# Designing a nanobody against a Brevundimonas DUF2441 domain-containing protein

Target sequence: MRTYYHVDRGRSLRAGLALPLKDGLSVFGQAYWFKITANPPRLDDDATRREHSLETLRRERFGNLPGSRMTALFAAATLEEALLFAERIEPRPMVPVPIFEVTSSRAESRDSLWLDFVAPPDRTEAYHEAYWRGETTNHRPAVGPRRDPHFEVVLQLPVQVGAQVASWLP

Starting nanobody: QVQLQESGGGLVQPGGSLRLSCIASGRTSSIKAMGWFRQVPGKERTFVSGIFLEAGNTYYVNSVKGRFTISRDRAKNTVYLQMNSLKPEDTAVYYCAAQDVAKFKSYWGQGTQVTVSS

Computed backbone of the complex, before any changes:
């Protein structure tokens, strides 16, 4: 079982902690569940619209085969990548952010840059499909710098938290 | 396979309070979330409040935050909605919902009428 690196933005983890599903969801999934499953959905911000689209596509177009973000913890494949992710946290942390080793029986690498483009709804849907297919972005803008892929690892709960291996200082 | 029974609706003056209850029965072991929706005639049923049964986390639509409180009694398979400072715009049929999160399945009660008028 491979070790991954989780940036603990919420400062809620400790070494040795086991993270089970709770009410069938991760903490991430619980934050979105009632918003994205309401009738009509309560899509008050871009993050919620993104998560609603992603989970709807996963169920309806991918037969529930990719691991859901609603049952996941997000990590990086290397400590270096975790540190780069921590540098991009917004709003900027005011306290040190711990980085933990984490393991799961199921881990899937996804390019999250697909989720960061501003586009009309039909193109946004195609980007979310590419995310689920595990495709890698190749962003080549006519103006401005190229954006590199942002790989994240989607770890299905239960997740085992290992040692704290770093602390990112703002 | 899951039956929901609401109670506690009625007629109340503006500023008044009501407490709704919803009892779940049947095959409830797969139910992980419960909540309340409301429906005004001619409009779609809309989310009011939800609670995760194990975690206890609660969620509210903005128009009821600070006035309504959802809670649960896990031993009785019951959720409650305490509605305070009621306004005429809260008038609706209130439906209890129970959710099998893993299967994306919702079960509904029959509804209970809440009427807020002077």
């Amino acid at each position: 079982m491979r070790t991954y690196y989780h940036v603990d933005r919420g400062r809620s983890l400790r070494a040795g902690l086991a993270l089970p599903l709770k009410d069938g969801l991760s903490v991430f999934g619980q934050a979105y569940w009632f918003k994205i499953t309401a009738n009509p959905p309560r899509l008050d911000d871009d993050a919620t619209r993104r998560e609603h689209s992603l989970e709807t596509l996963r169920r309806e177009r991918f037969g529930n085969l990719p691991g859901s973000r609603m049952t996941a913890l997000f990590a990086a494949a290397t400590l270096e990548e975790a540190l780069l992710f921590a540098e991009r946290i917004e709003p900027r942390p005011m306290v040190p952010v711990p980085i933990f080793e984490v393991t799961s029986s199921r881990a899937e690498s996804r390019d999250s840059l697909w989720l960061d483009f501003v586009a009309p709804p039909d193109r946004t849907e195609a980007y979310h499909e590419a995310y689920w297919r595990g495709e890698t972005t190749n962003h080549r803008p006519a103006v401005g710098p190229r954006r590199d892929p942002h790989f994240e690892v989607v770890l299905q709960l239960p997740v085992q938290v290992g040692a704290q291996v770093a602390s990112w200082l703002p | 396979q899951v039956q929901l029974q609401e109670s506690g609706g009625g007629l109340v003056q503006p500023g008044g309070s009501l407490r709704l209850s919803c009892i779940a029965s049947g095959r409830t072991s797969s139910i992980k979330a419960m909540g309340w929706f409301r429906q005004v005639p001619g409009k779609e049923r809309t989310f009011v409040s939800g609670i995760f049964l194990e975690a206890g986390n609660t969620y509210y639509v903005n128009s009821v935050k600070g006035r309504f409180t959802i809670s649960r009694d896990r031993a009785k398979n019951t959720v409650y909605l305490q509605m305070n400072s009621l306004k005429p715009e809260d008038t609706a049929v209130y439906y209890c919902a129970a959710q099998d999160v893993a299967k994306f399945k919702s079960y509904w009660g029959q509804g209970t009428q809440v009427t807020v008028s002077s």

The target site centres on a helix carrying W33, F34 and T37, flanked by loops around D23 and A38, with E55 and R59 nearby. At the start, the binder's CDR2 covers target D23 and F34, CDR3 lies against W33, and the framework meets A38. Numbering is sequential along each chain, not by an antibody scheme. All structures and effects on binding here are computed rather than measured.

## Round 1: N57S and S106Y

N57S with S106Y is predicted to strengthen binding greatly, and this variant becomes the parent sequence. Binder position 57 only grazes target Q30 either way. Binder S106 has no stable contact, whereas tyrosine reaches far enough to hydrogen-bond to the target T37 backbone. That reach is a plausible explanation, though neither replacement is tested alone.

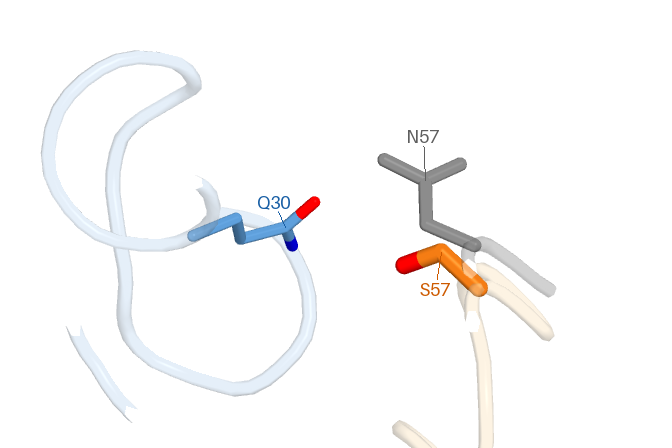
N57S beside target Q30, with the old side chain gray, the new one orange and the target blue. Each close-up shows one of several predicted models, with close polar atoms joined by dashes; the description keeps to bonds found in a majority of the models.

## Round 2: Q99M and F104Y

Adding Q99M and F104Y is expected to help, so both join the parent sequence. Methionine gives up glutamine's hydrogen bond to target W33 but rests against both W33 and F34, a good setting for a flexible, nonpolar side chain. Tyrosine retains phenylalanine's packing against target W33, T37 and R59, and adds a hydrogen bond to E55.

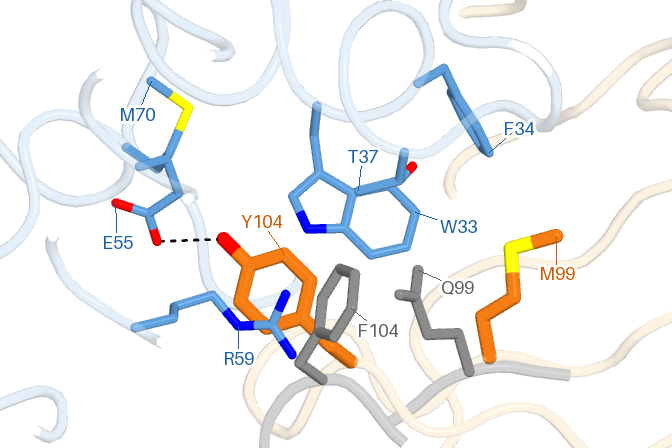
Q99M and F104Y among target W33, F34, T37, E55 and R59.

## Round 3: L53I and V101P

L53I and V101P leave predicted binding about level, and the parent sequence stays. Binder position 53 bonds to target D23 through its backbone, which isoleucine also does. Proline preserves valine's contacts with target L25 and W33 and adds a backbone hydrogen bond to W33. Losses elsewhere, including binder F52 against target W33, may offset that gain.

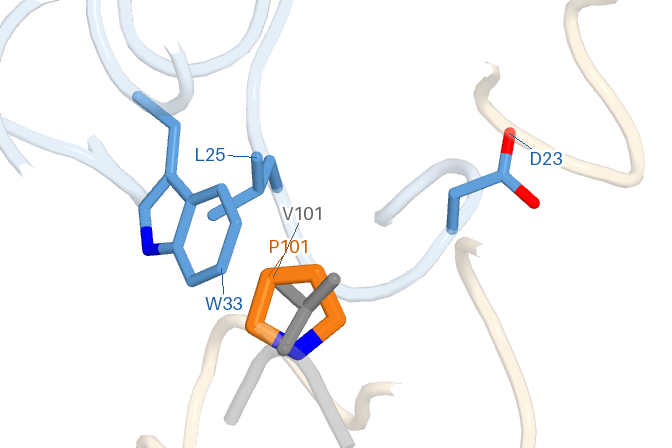
V101P next to target D23, L25 and W33.

## Round 4: K32Y and Y106F

Together, K32Y and Y106F are expected to hurt badly and are dropped. In the parent sequence, K32 touches target D23 and Y106 hydrogen-bonds to target T37. The nanobody now shifts, with Y32 bonding to target R106 and the L65 backbone, and F106 resting on target L65. Either the added bulk or the missing hydroxyl could be responsible.

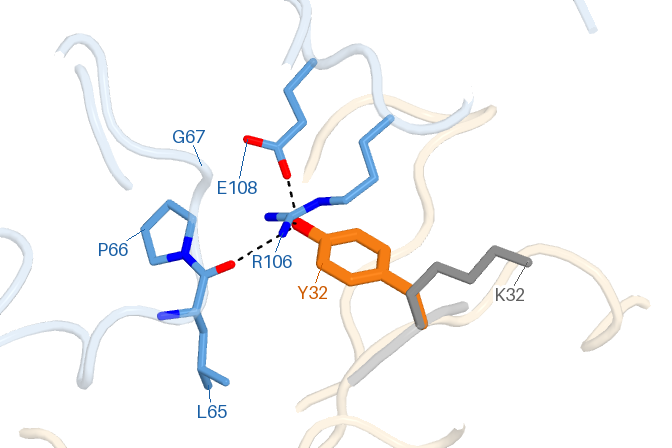
K32Y near target L65 and R106, with the old binder laid onto the new pose.

## Round 5: A55D and Y59E

The pair A55D and Y59E is predicted to weaken binding sharply and is discarded. Aspartate keeps the backbone bond to target D23 but touches Q30 instead of K22. Binder Y59 lies against target F34, K35 and R42, while glutamate keeps F34, loses K35 and forms a salt bridge with R42. An exposed charge pair may be poor compensation for a broad ring.

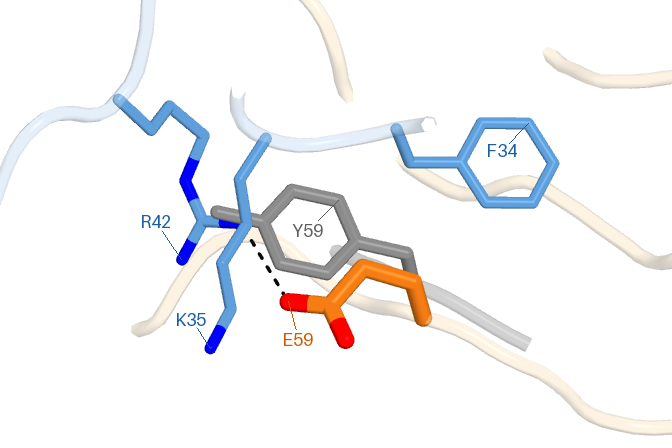
Y59E with target F34, K35 and R42.

## Round 6: G50Y and Y59W

With G50Y and Y59W, predicted binding is far weaker, so neither is kept. Tyrosine packs against target F34, which glycine hardly reaches. Tryptophan, however, leaves target F34 and R42, touching A31 and K35 instead, and framework contacts with target N39 and P40 disappear. Two enlarged side chains may crowd this patch.

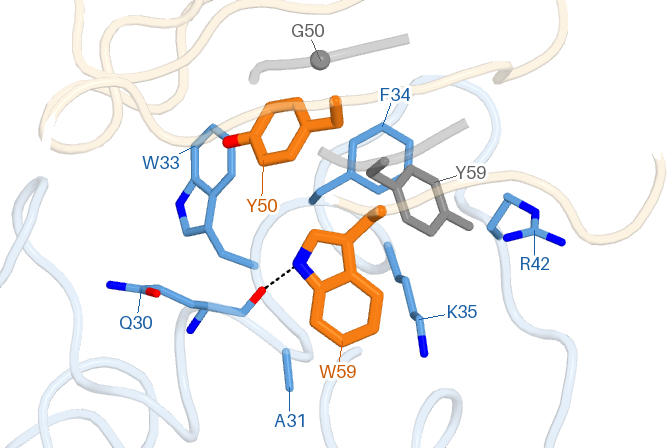
G50Y and Y59W around target A31, F34, K35 and R42.

## Round 7: I51F and E54M

I51F plus E54M is expected to make little difference, and the parent sequence stands. Binder position 51 only brushes target F34 with either side chain. Methionine removes a negative charge near target D23 while keeping the backbone bond there. That sounds favorable, but lost contacts with target K35 and T37 may cancel any benefit.

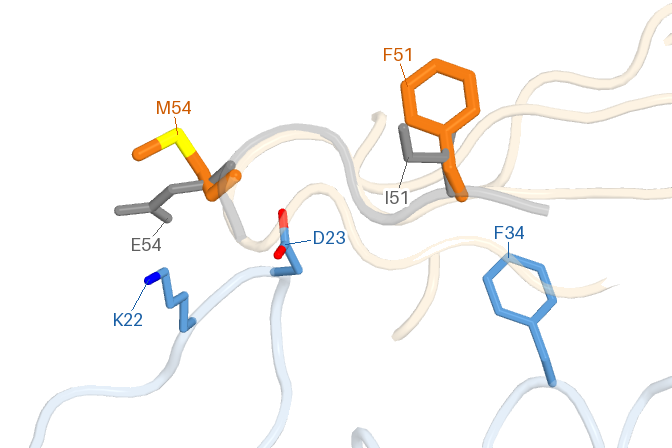
I51F and E54M beside target K22, D23 and F34.

## Round 8: F52K and Y104F

Combining F52K with Y104F is predicted to weaken binding greatly, and the variant is set aside. It cannot be placed reliably, so only the old contacts offer clues. Binder F52 spans target D23, L25, Q30, W33 and F34, a largely nonpolar surface that probably suits lysine poorly. Phenylalanine at 104 also lacks the hydroxyl for bonding to target E55.

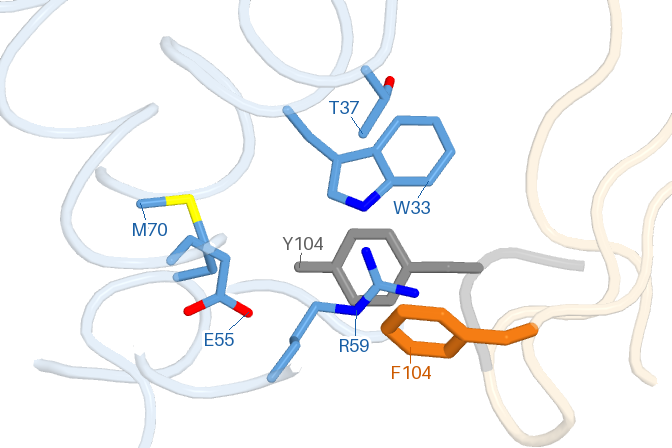
Y104F near target W33, T37, E55 and R59, with the variant laid onto the earlier pose.

## Round 9: K32Y and F52Q

K32Y and F52Q are expected to hurt severely and are not carried forward. Again, no dependable binding geometry emerges. Glutamine is unlikely to reproduce phenylalanine's packing against target L25, W33 and F34. Still, K32Y changes a contact with target D23 and also features in round 4, so it may share the blame.

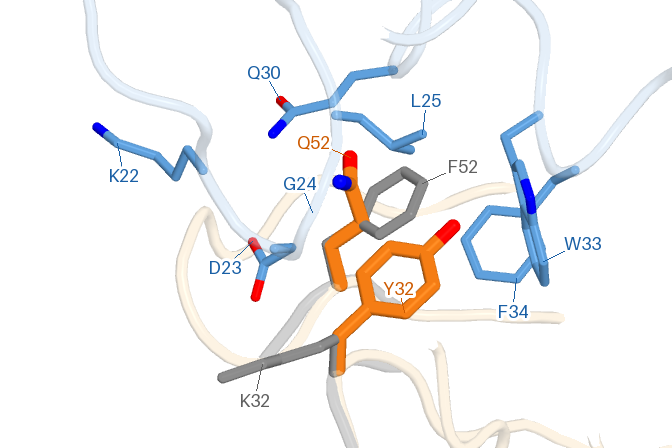
K32Y and F52Q near target D23, L25, W33 and F34, with the variant laid onto the earlier pose.

## Round 10: A55S and Y104F

A55S with Y104F gives much weaker predicted binding, leaving the parent sequence unchanged. Serine keeps the backbone bond to target D23 and adds another hydrogen bond to it. Phenylalanine retains tyrosine's packing partners but loses the bond to target E55, and binder M99 comes away from target W33. This points toward the hydroxyl, without excluding a cost from serine.

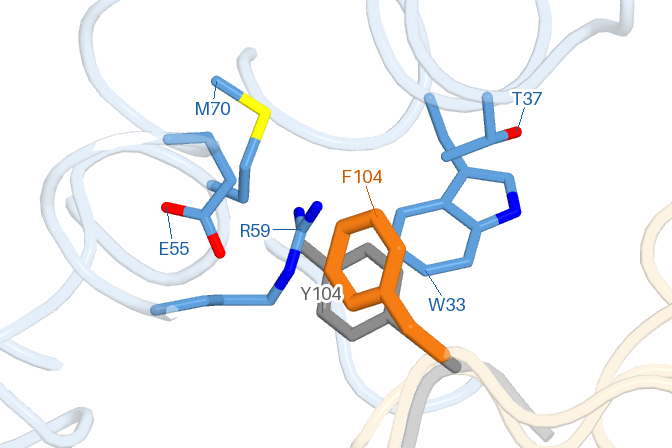
Y104F among target W33, T37, E55 and R59.

## Round 11: A55R and Y104W

Introducing A55R and Y104W is predicted to weaken binding substantially, and both are dropped. Arginine keeps the backbone bond to target D23 but trades K22 for Q30. Tryptophan extends the packing to target I36, and CDR3 gains backbone bonds to target R59, yet the hydrogen bond to target E55 is gone. That bond may matter more than extra surface.

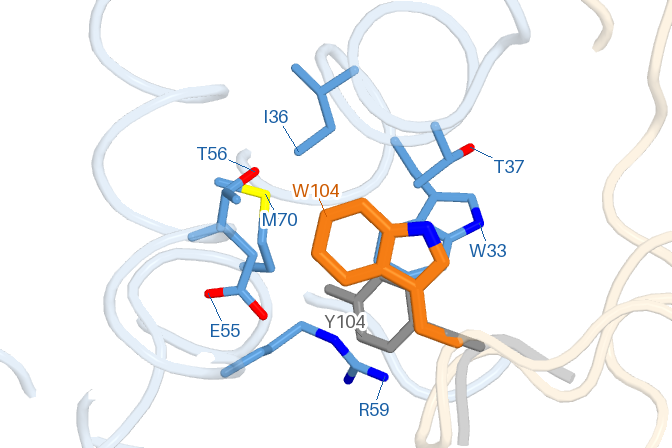
Y104W among target W33, I36, T37, E55 and R59.

## Round 12: L53N and Y104P

L53N and Y104P are expected to hurt a great deal and are rejected. Asparagine preserves the backbone bond to target D23. Proline still touches target W33, T37 and R59 but loses E55 entirely, and its rigidity may distort CDR3. Framework contacts along target A38 to P40 also rearrange.

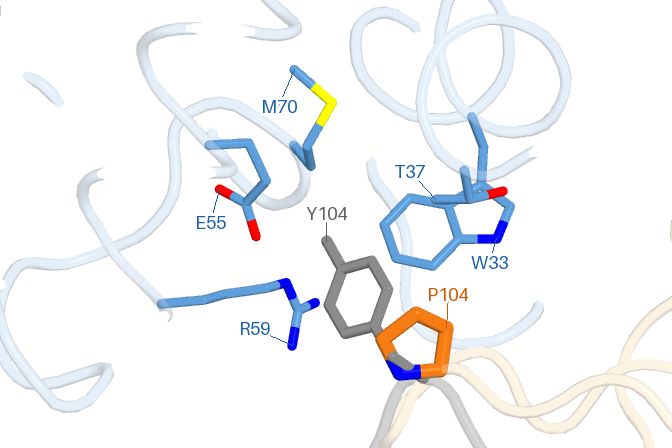
Y104P beside target W33, T37, E55 and R59.

## Round 13: E54Q and V101W

Under E54Q and V101W, predicted binding falls steeply, so the parent sequence remains. The variant has no trustworthy placement. Since binder position 54 accepts methionine in round 7, the likelier problem is tryptophan, which may not fit where valine nestles against target L25 and W33.

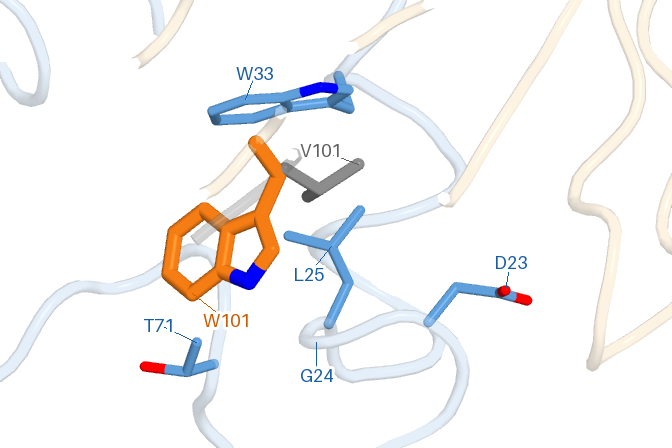
V101W near target D23, L25 and W33, with the variant laid onto the earlier pose.

## Round 14: V101A and Y104V

V101A together with Y104V is predicted to weaken binding drastically, and neither is retained. The new contacts are too uncertain to read. Both original side chains lean on target W33, so shrinking them probably strips packing there, and valine cannot supply the side-chain bond to target E55.

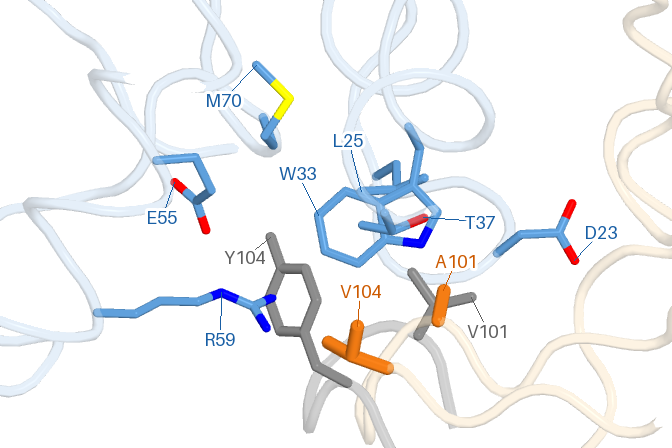
V101A and Y104V near target L25, W33 and E55, with the variant laid onto the earlier pose.

## Round 15: Y59F and Y104F

The replacements Y59F and Y104F are expected to hurt heavily and are discarded. Each removes only a hydroxyl. Binder F59 keeps target F34 but loses K35 and R42, while binder F104 keeps its packing but no longer bonds to target E55. The rings alone appear insufficient at one or both positions.

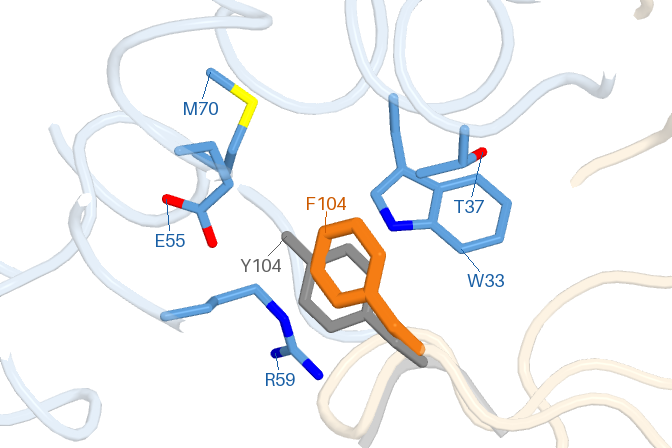
Y104F with target W33, T37, E55 and R59.

## Round 16: F52S and Y59W

F52S and Y59W are predicted to weaken binding greatly and are not adopted. Serine makes no lasting contact, and the nanobody sits differently, with W59 on target V95 and P96 instead of F34, K35 and R42. Removing the binder's F52 ring plausibly releases an anchor at the original site.

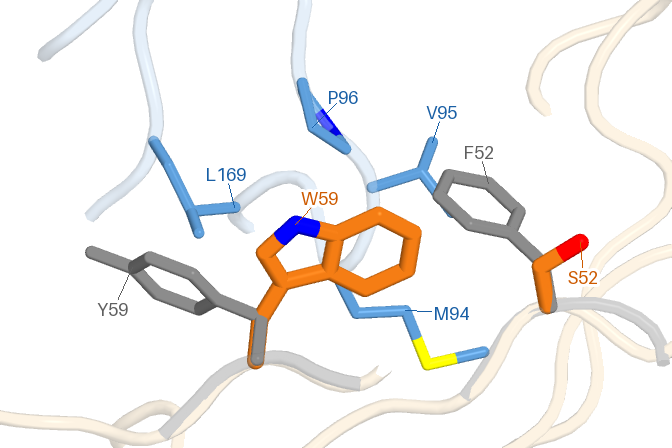
F52S and Y59W with target M94, V95, P96 and L169, the old binder laid onto the new pose.

## What this target wants from a binder

The best design comes from round 2 and carries N57S, Q99M, F104Y and S106Y. Its predicted binding is far stronger than the starting nanobody's, and its interface is modelled with confidence.

Final sequence: QVQLQESGGGLVQPGGSLRLSCIASGRTSSIKAMGWFRQVPGKERTFVSGIFLEAGSTYYVNSVKGRFTISRDRAKNTVYLQMNSLKPEDTAVYYCAAMDVAKYKYYWGQGTQVTVSS

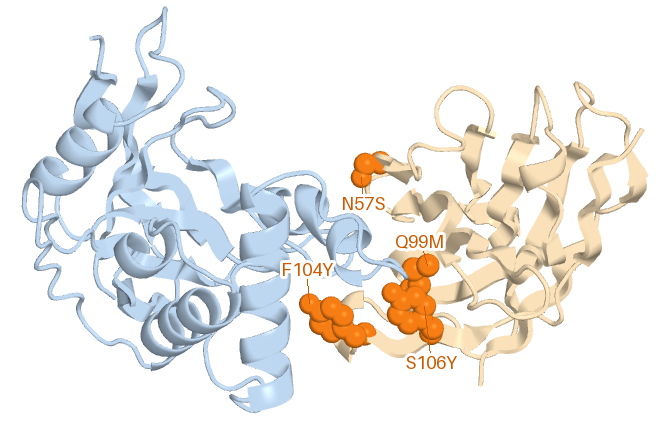
The final complex, with the target pale blue, the binder pale orange and the changed side chains as orange spheres.

The predictions favor a nonpolar cradle around target W33 and F34, built from an aromatic ring at binder position 52, methionine at 99 and a compact residue such as valine or proline at 101. They also favor tyrosines around it: Y104 bonding to target E55, Y59 spanning target F34, K35 and R42, and Y106 reaching target T37. Binder positions 53 to 55 hold target D23 through their backbone, leaving some side-chain freedom at 53 and 54, while the framework meets target A38 to R42.

The predictions disfavor polar replacements for binder F52, substitutes for Y59 or Y104, and bulky rings at 32, 50 or 101. Because every round pairs its replacements, these preferences are inferences, best supported at 52, 59 and 104, where several different variants agree.